Edits to a minibinder against a Helicobacter type II site-specific deoxyribonuclease

The target was a type II site-specific deoxyribonuclease from Helicobacter, possibly a single domain of it.

Target sequence: MLQANYQFKELENSQSFPDFLLFNQELQIWEFLEVKAFQYEKSPAFDIANFESYCDRLLENPKILDIFYLIFAYEMQENGDILIKKIYLHKIYEIAGRSSYYPLKTQVKRGMIYNIRPSGAFKTNKAFVFQNTHEFIQAIYPNKAKNSVL

Starting binder sequence: MSRRLRKLFDFLRYFIRFEPGSVPGLEEYAERLIELARRYERNPDSEEIIRQILEEVQALINAVRRSR

Every structure and binding outcome described here was computed, and none was measured.

Trial 1 made the edit F15R in a binder loop. The contacts of Phe15 were unknown because the starting design could not be placed reliably on the target. The variant ranked better and became the baseline. Arg15 formed a salt bridge with target Asp81, and its backbone hydrogen-bonded to that of target Ile82. Pairing opposite charges probably helped to settle the pose.

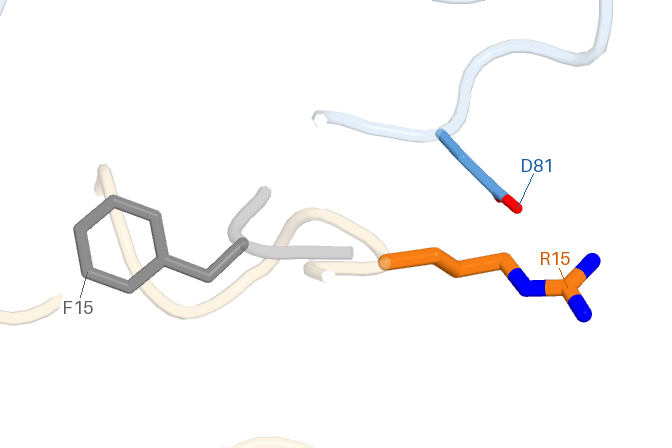
F15R beside target Asp81, with the old binder overlaid on the new pose, the old side chain gray, the new one orange and target residues blue. Only one of the repeated predictions is pictured each time, with dashes for its possible hydrogen bonds; some don't hold up in repeat predictions, and the text doesn't count them.

Trial 2 combined L8H+R17I+S22E+R65D. Binder Leu8 had packed on target Phe20 and Val35, while Arg17 rested on target Leu83 and paired its backbone with Ile82 and Ile84. Binder Ser22 had grazed target Ile84 and Lys85, and Arg65 had bridged to target Glu31 and lain against Phe68 and Leu89. The result was a predicted loss. No reliable pose remained. An acid facing target Glu31 or a polar ring on a hydrophobic patch could have been responsible.

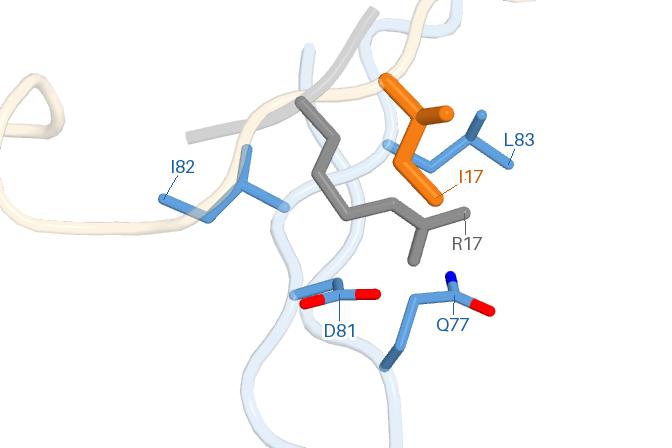
R17I with target Gln77, Asp81, Ile82 and Leu83.

Trial 3 introduced V23N, where the loop valine had packed on target Ile87. The ranking was essentially unchanged, and the baseline stayed. Asn23 kept that contact and added a hydrogen bond to the Ile87 backbone, while binder Leu26 also reached Ile87. The new bond may only have repaid the cost of taking an amide out of water.

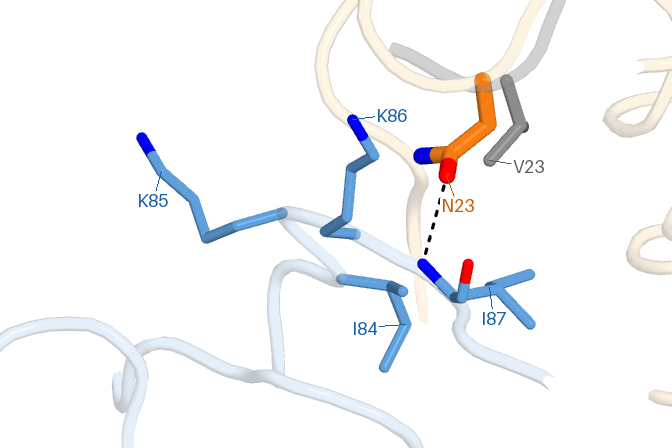
V23N with target Ile84, Lys85, Lys86 and Ile87.

In trial 4, R66Y replaced a helix 3 arginine that had formed a salt bridge with target Glu26. The design was predicted to bind worse. Its placement became uncertain, plausibly because neutral tyrosine could not supply the charge pairing.

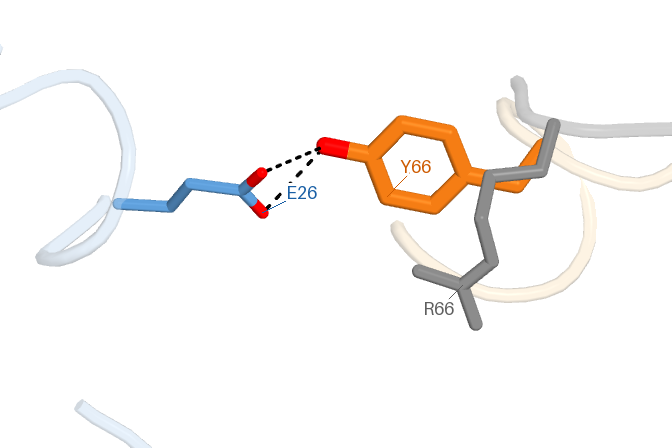
R66Y with target Glu26.

Trial 5 applied L5F+F11M+L54I+L60H. In binder helix 1, Leu5 had touched target Tyr6 and Phe8, and Phe11 had touched target Ala37, Phe72 and Ile84. In helix 3, Leu54 had met target Tyr6, and Leu60 target Phe72. This set ranked far worse. The pose was no longer dependable. Altering hydrophobic packing on both helices at once probably spoiled the fit, though no single edit could be blamed.

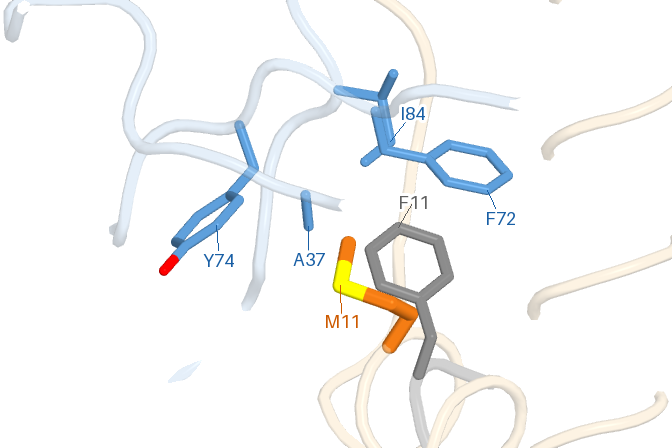
F11M with target Ala37, Phe72, Tyr74 and Ile84.

Trial 6 tested R4H in helix 1, where arginine had lain against target Asp19. Predicted binding stayed about the same, and the edit was not kept. His4 touched target Glu10, Asp19 and Phe20 and hydrogen-bonded to the backbone of target Leu11. These contacts may have offset the loss of positive charge near Asp19.

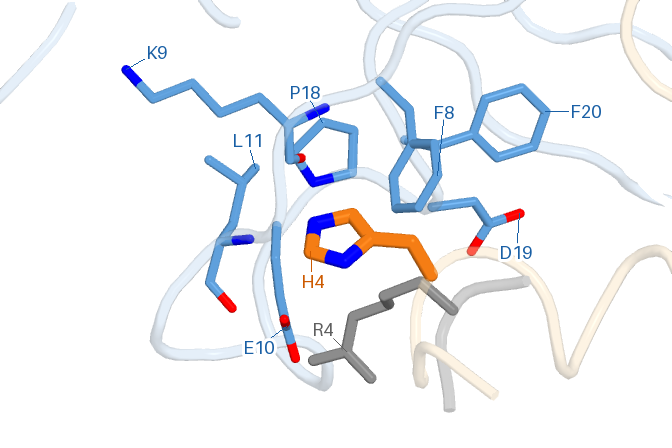
R4H with target Glu10, Leu11, Asp19 and Phe20.

Trial 7 made K7T in the same helix, replacing a lysine that only brushed target Asp19. It produced a predicted gain and was carried forward. Thr7 packed on target Val35, suggesting that a short, branched side chain suited this nonpolar spot better than a long, charged one.

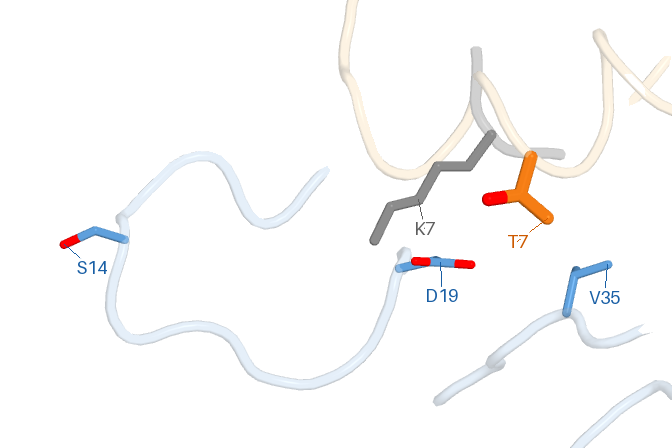
K7T with target Ser14, Asp19 and Val35.

Trial 8 introduced I61F in helix 3, where isoleucine had packed on target Leu33, Leu70 and Leu89. The variant ranked worse. Phe61 contacted target Leu22, Leu33, Phe68 and Leu89, while binder Leu8 gained target Phe20 and binder Arg68 gained target Leu89. However, binder Gln58 and Asn62 lost target Asn24, and binder Arg66 lost its bridge to target Glu26. In this setting, the ring may have displaced its helix.

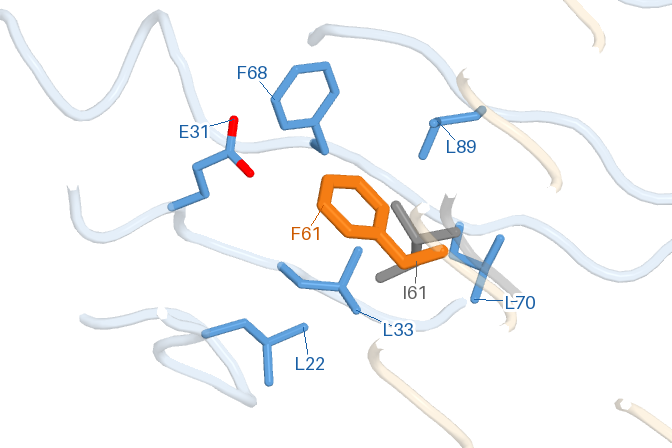
I61F with target Leu22, Leu33, Phe68, Leu70 and Leu89.

In trial 9, R68I changed the binder's last residue, which had formed a salt bridge with target Glu94 and a hydrogen bond to the backbone of target Leu89. A predicted loss followed. Ile68 merely grazed Leu89, probably because it lacked the reach and charge to anchor the chain end.

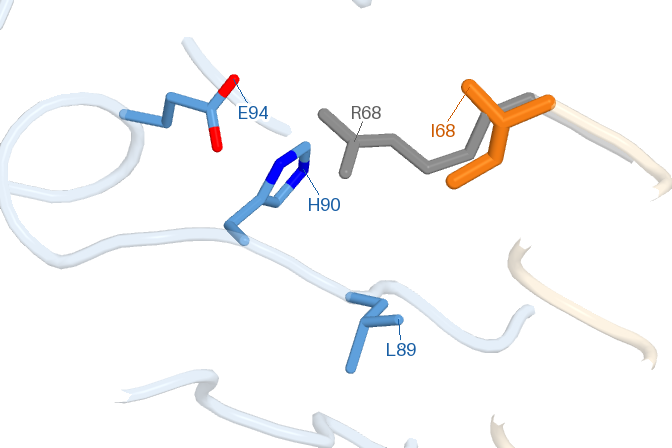
R68I with target Leu89, His90 and Glu94.

Trial 10 tested R51G in helix 3, where arginine had rested on target Tyr6. The design ranked about level with the baseline, which was retained. Gly51 hardly reached Tyr6, so the original contact probably contributed little.

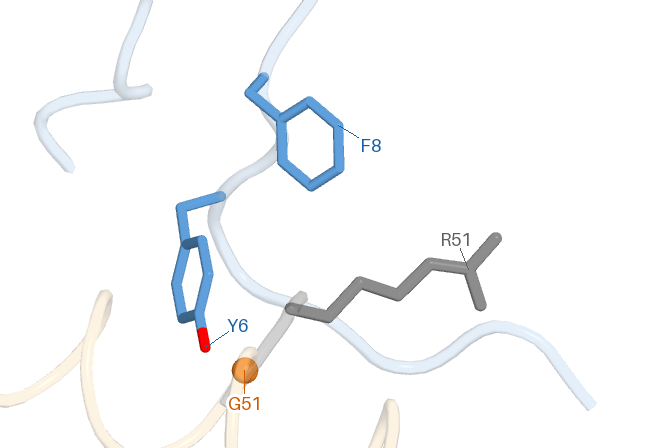
R51G with target Tyr6 and Phe8.

Trial 11 made F11L, replacing a ring that had packed on target Ala37, Phe72, Tyr74, Ile82 and Ile84. This variant was predicted to bind better and became the baseline. Leu11 kept only target Phe72, and binder Ile16 lost target Ile84, but binder Thr7 and Tyr14 gained target Lys36 and Met76, respectively. The contacts did not clearly explain the gain, although a smaller side chain may have let its neighbours settle closer.

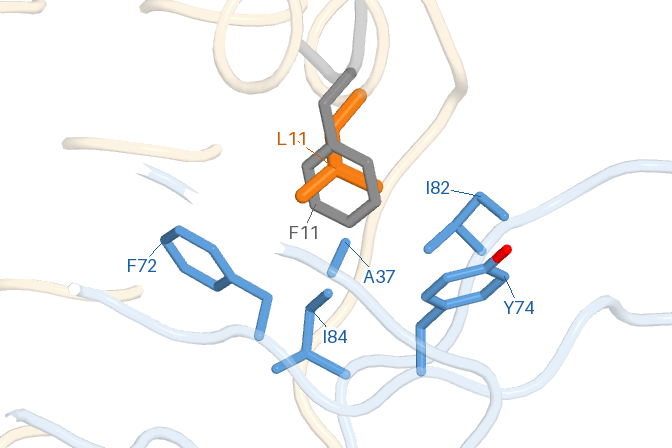
F11L with target Ala37, Phe72, Tyr74, Ile82 and Ile84.

Trial 12 combined M1L+R17S+L54W+R68G. Binder Met1 had brushed target Glu10, and Leu54 had packed on target Phe8. Binder Arg17 had contacted target Ile82, Leu83 and Ile84, and Arg68 had held target Leu89 and Glu94. The predicted loss was large. Ser17 kept the backbone pairing but lost target Leu83, Trp54 touched target Phe8 and Phe20, and Leu1 and Gly68 made no lasting contact. Binder Leu8 and Asn62 also lost target Val35 and Asn24, respectively. Given trial 9, removing Arg68 probably contributed.

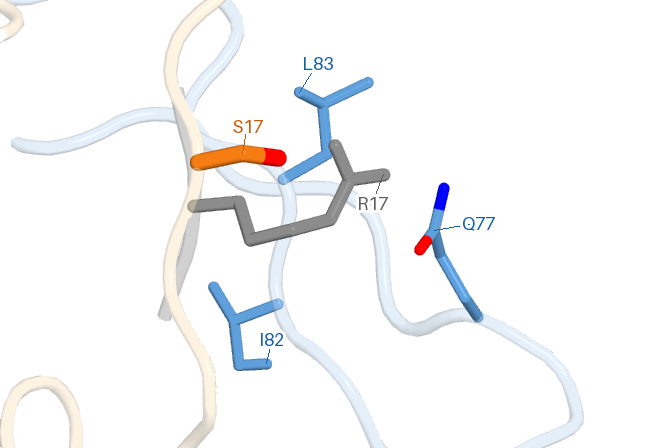
R17S with target Gln77, Ile82 and Leu83.

Trial 13 applied Y14H+V23N+E35D+V64A. Binder Tyr14 had packed on target Met76 and Ile82, Val23 on target Ile87, and Val64 on target Leu89, while Glu35 had no stable target contact. The combination ranked better, and all its edits were carried forward. His14 retained target Ile82, Ala64 retained target Leu89, and Asp35 stayed off the interface. Asn23 packed on target Lys86 and Ile87 and hydrogen-bonded to the Ile87 backbone. Binder Arg68 gained target Phe68, while binder Leu8, Arg15 and Ser22 each lost some packing. No edit could be credited individually, and V23N alone had earlier been neutral.

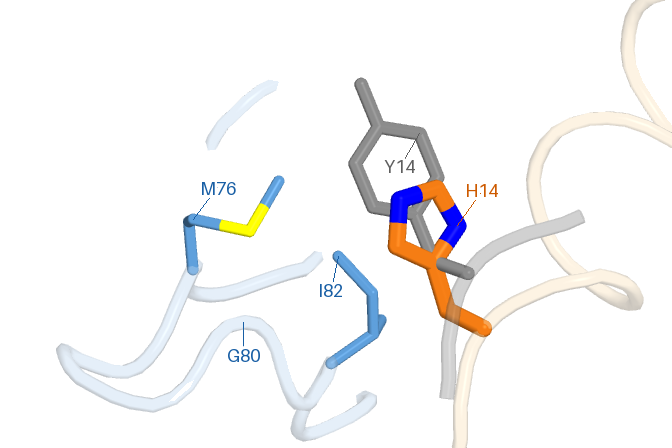
Y14H with target Met76, Gly80 and Ile82.

Trial 14 introduced L5Y+L54F. Binder Leu5 had touched target Phe20, and Leu54 target Phe8 and Leu22. The pair was predicted to bind far worse. The pose shifted, placing Tyr5 on target Tyr74 and Met76, and Phe54 on target Tyr6, Phe8 and Leu22. Binder Thr7 lost target Val35 and Lys36, and binder Arg17 lost target Leu83. One or both rings may have been too bulky for the previous arrangement.

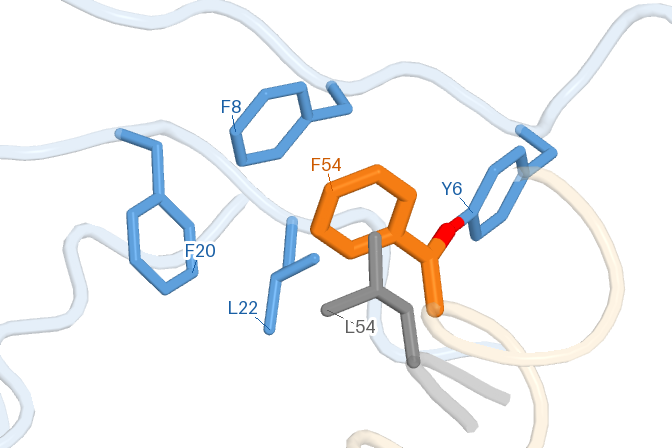
L54F with target Tyr6, Phe8, Phe20 and Leu22.

In trial 15, I34F changed a helix 2 isoleucine that had no consistent target contact. The design ranked worse. Phe34 reached target Phe72, binder Thr7 hydrogen-bonded to the backbone of target Val35, and binder Thr7 and Leu11 gained target Ala37. However, binder Leu8, Arg17 and Phe18 lost target Phe72, Leu83 and Ile87, respectively. The new ring may have competed with Leu8 for the same surface.

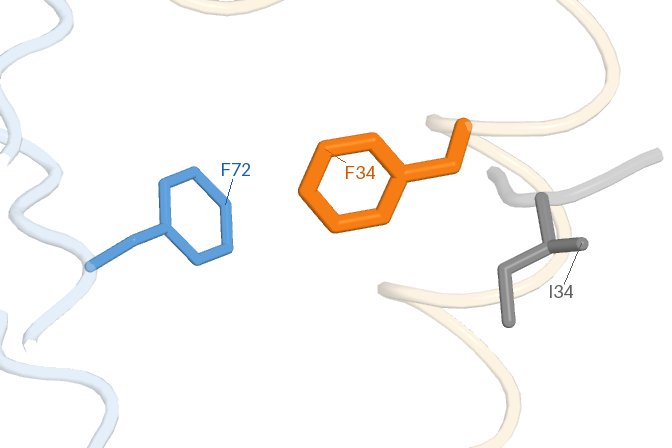
I34F with target Phe72, with the old binder overlaid on the new pose.

Trial 16 combined Q58A+R68Y. Binder Gln58 had lain against target Leu22, Phe23 and Asn24, and Arg68 had engaged target Phe68, Leu89 and Glu94. A large predicted loss resulted. Ala58 touched target Tyr6 and Leu22, and Tyr68 made no lasting contact. Binder Leu60 gained target Phe72, while binder Asn62 lost target Glu26. Losing the terminal salt bridge probably mattered again, and shortening Gln58 may have added to the cost.

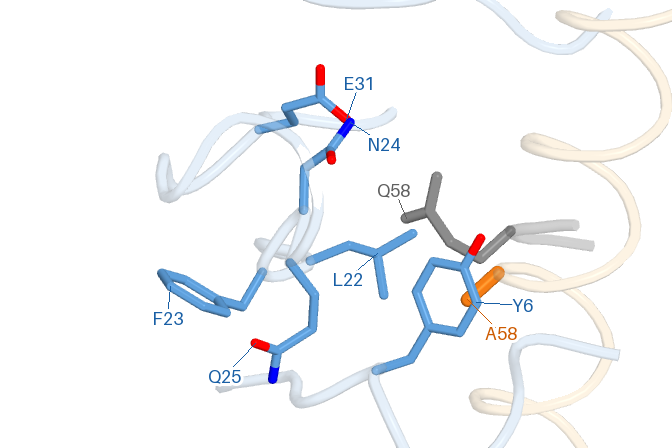
Q58A with target Tyr6, Leu22, Phe23 and Asn24.

Trial 17 tested I61F on the current baseline, in which Ile61 packed on target Leu70 and Leu89. It ranked far worse. Phe61 again met target Leu22, Leu33, Phe68 and Leu89, and binder Arg15 and Leu60 gained target Asp81 and Phe72, respectively. Binder Gln58 and Asn62 lost target Asn24, and binder Leu8 lost target Phe72. This arrangement apparently could not take the ring without disturbing other contacts.

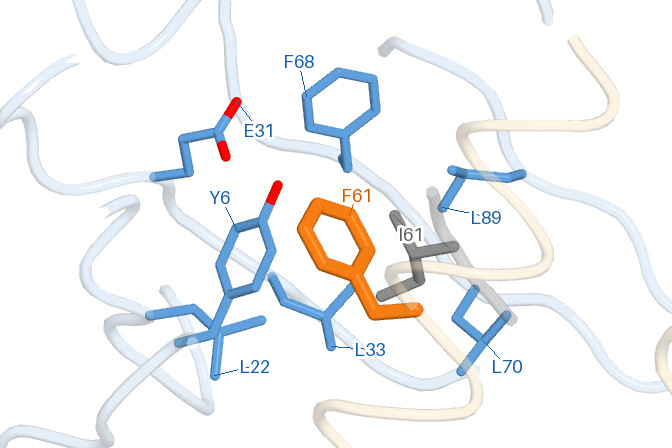
I61F with target Leu22, Leu33, Phe68, Leu70 and Leu89.

Trial 18 paired I34F+I61F. Binder Ile34 had been off the interface, and Ile61 had packed on target Leu70 and Leu89. Together the edits were predicted to bind better, and both were kept. The pose shifted, with Phe34 on target Phe72 and Phe61 on target Leu22, Glu31, Leu33, Phe68 and Leu89. Binder Thr7 and His14 gained hydrogen bonds to the backbones of target Val35 and Gly80, respectively, and binder Leu11 gained target Ala37. Binder Leu5, Arg17 and Phe18 gave up some packing, but binder Leu8 kept target Phe72, which it had lost with either edit alone. The rings probably supported a new seating that neither could stabilize separately.

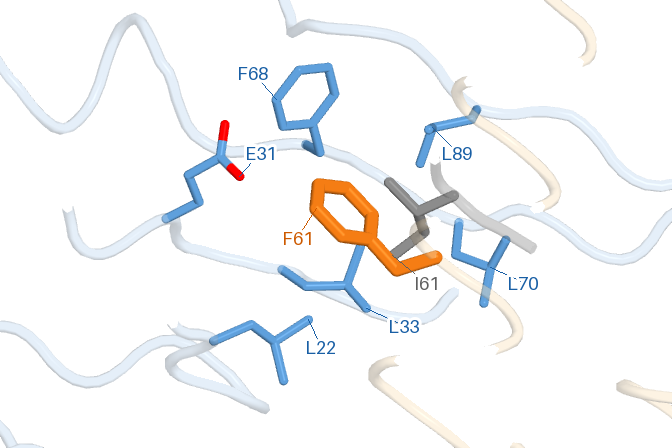
I61F with target Leu22, Glu31, Leu33, Phe68 and Leu89.

The design from trial 18 was the best overall. It ranked far better than the start and had a confidently predicted interface, carrying K7T+F11L+Y14H+F15R+V23N+I34F+E35D+I61F+V64A.

Final binder sequence: MSRRLRTLFDLLRHRIRFEPGSNPGLEEYAERLFDLARRYERNPDSEEIIRQILEEVQALFNAARRSR

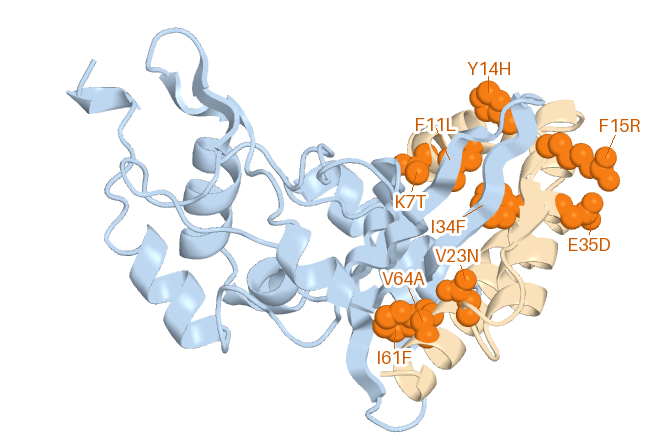
The final complex, with the target pale blue, the binder pale orange and side chains that differ from the start as orange spheres.

Overall, the predictions favored a binder that paired with the edge of a target strand and covered the adjoining hydrophobic surface. The backbones of binder Arg15, Arg17 and Glu19 hydrogen-bonded to target Ile82 and Ile84, flanked by nonpolar Ile16 and Phe18. Helix 1 did best with a small threonine at position 7 against target Val35, and with Leu8 and Leu11 on target Phe72. In helix 3, binder Leu54, Val57, Leu60, Phe61 and Ala64 covered target Phe20, Leu22, Leu33, Phe68, Leu70 and Leu89.

Around this core, the predictions favored complementary charges: binder Arg15 and Arg17 near target Asp81, Glu19 at target Lys85, Arg65 at target Glu31 and Arg68 at target Glu94. They disfavored replacing binder Arg66 with tyrosine or Arg68 with an uncharged residue. Aromatic rings at binder positions 5 and 54 also fared poorly, although they were tested only alongside other edits. Phenylalanine at binder position 34 or 61 was disfavored alone and favored only when both were present.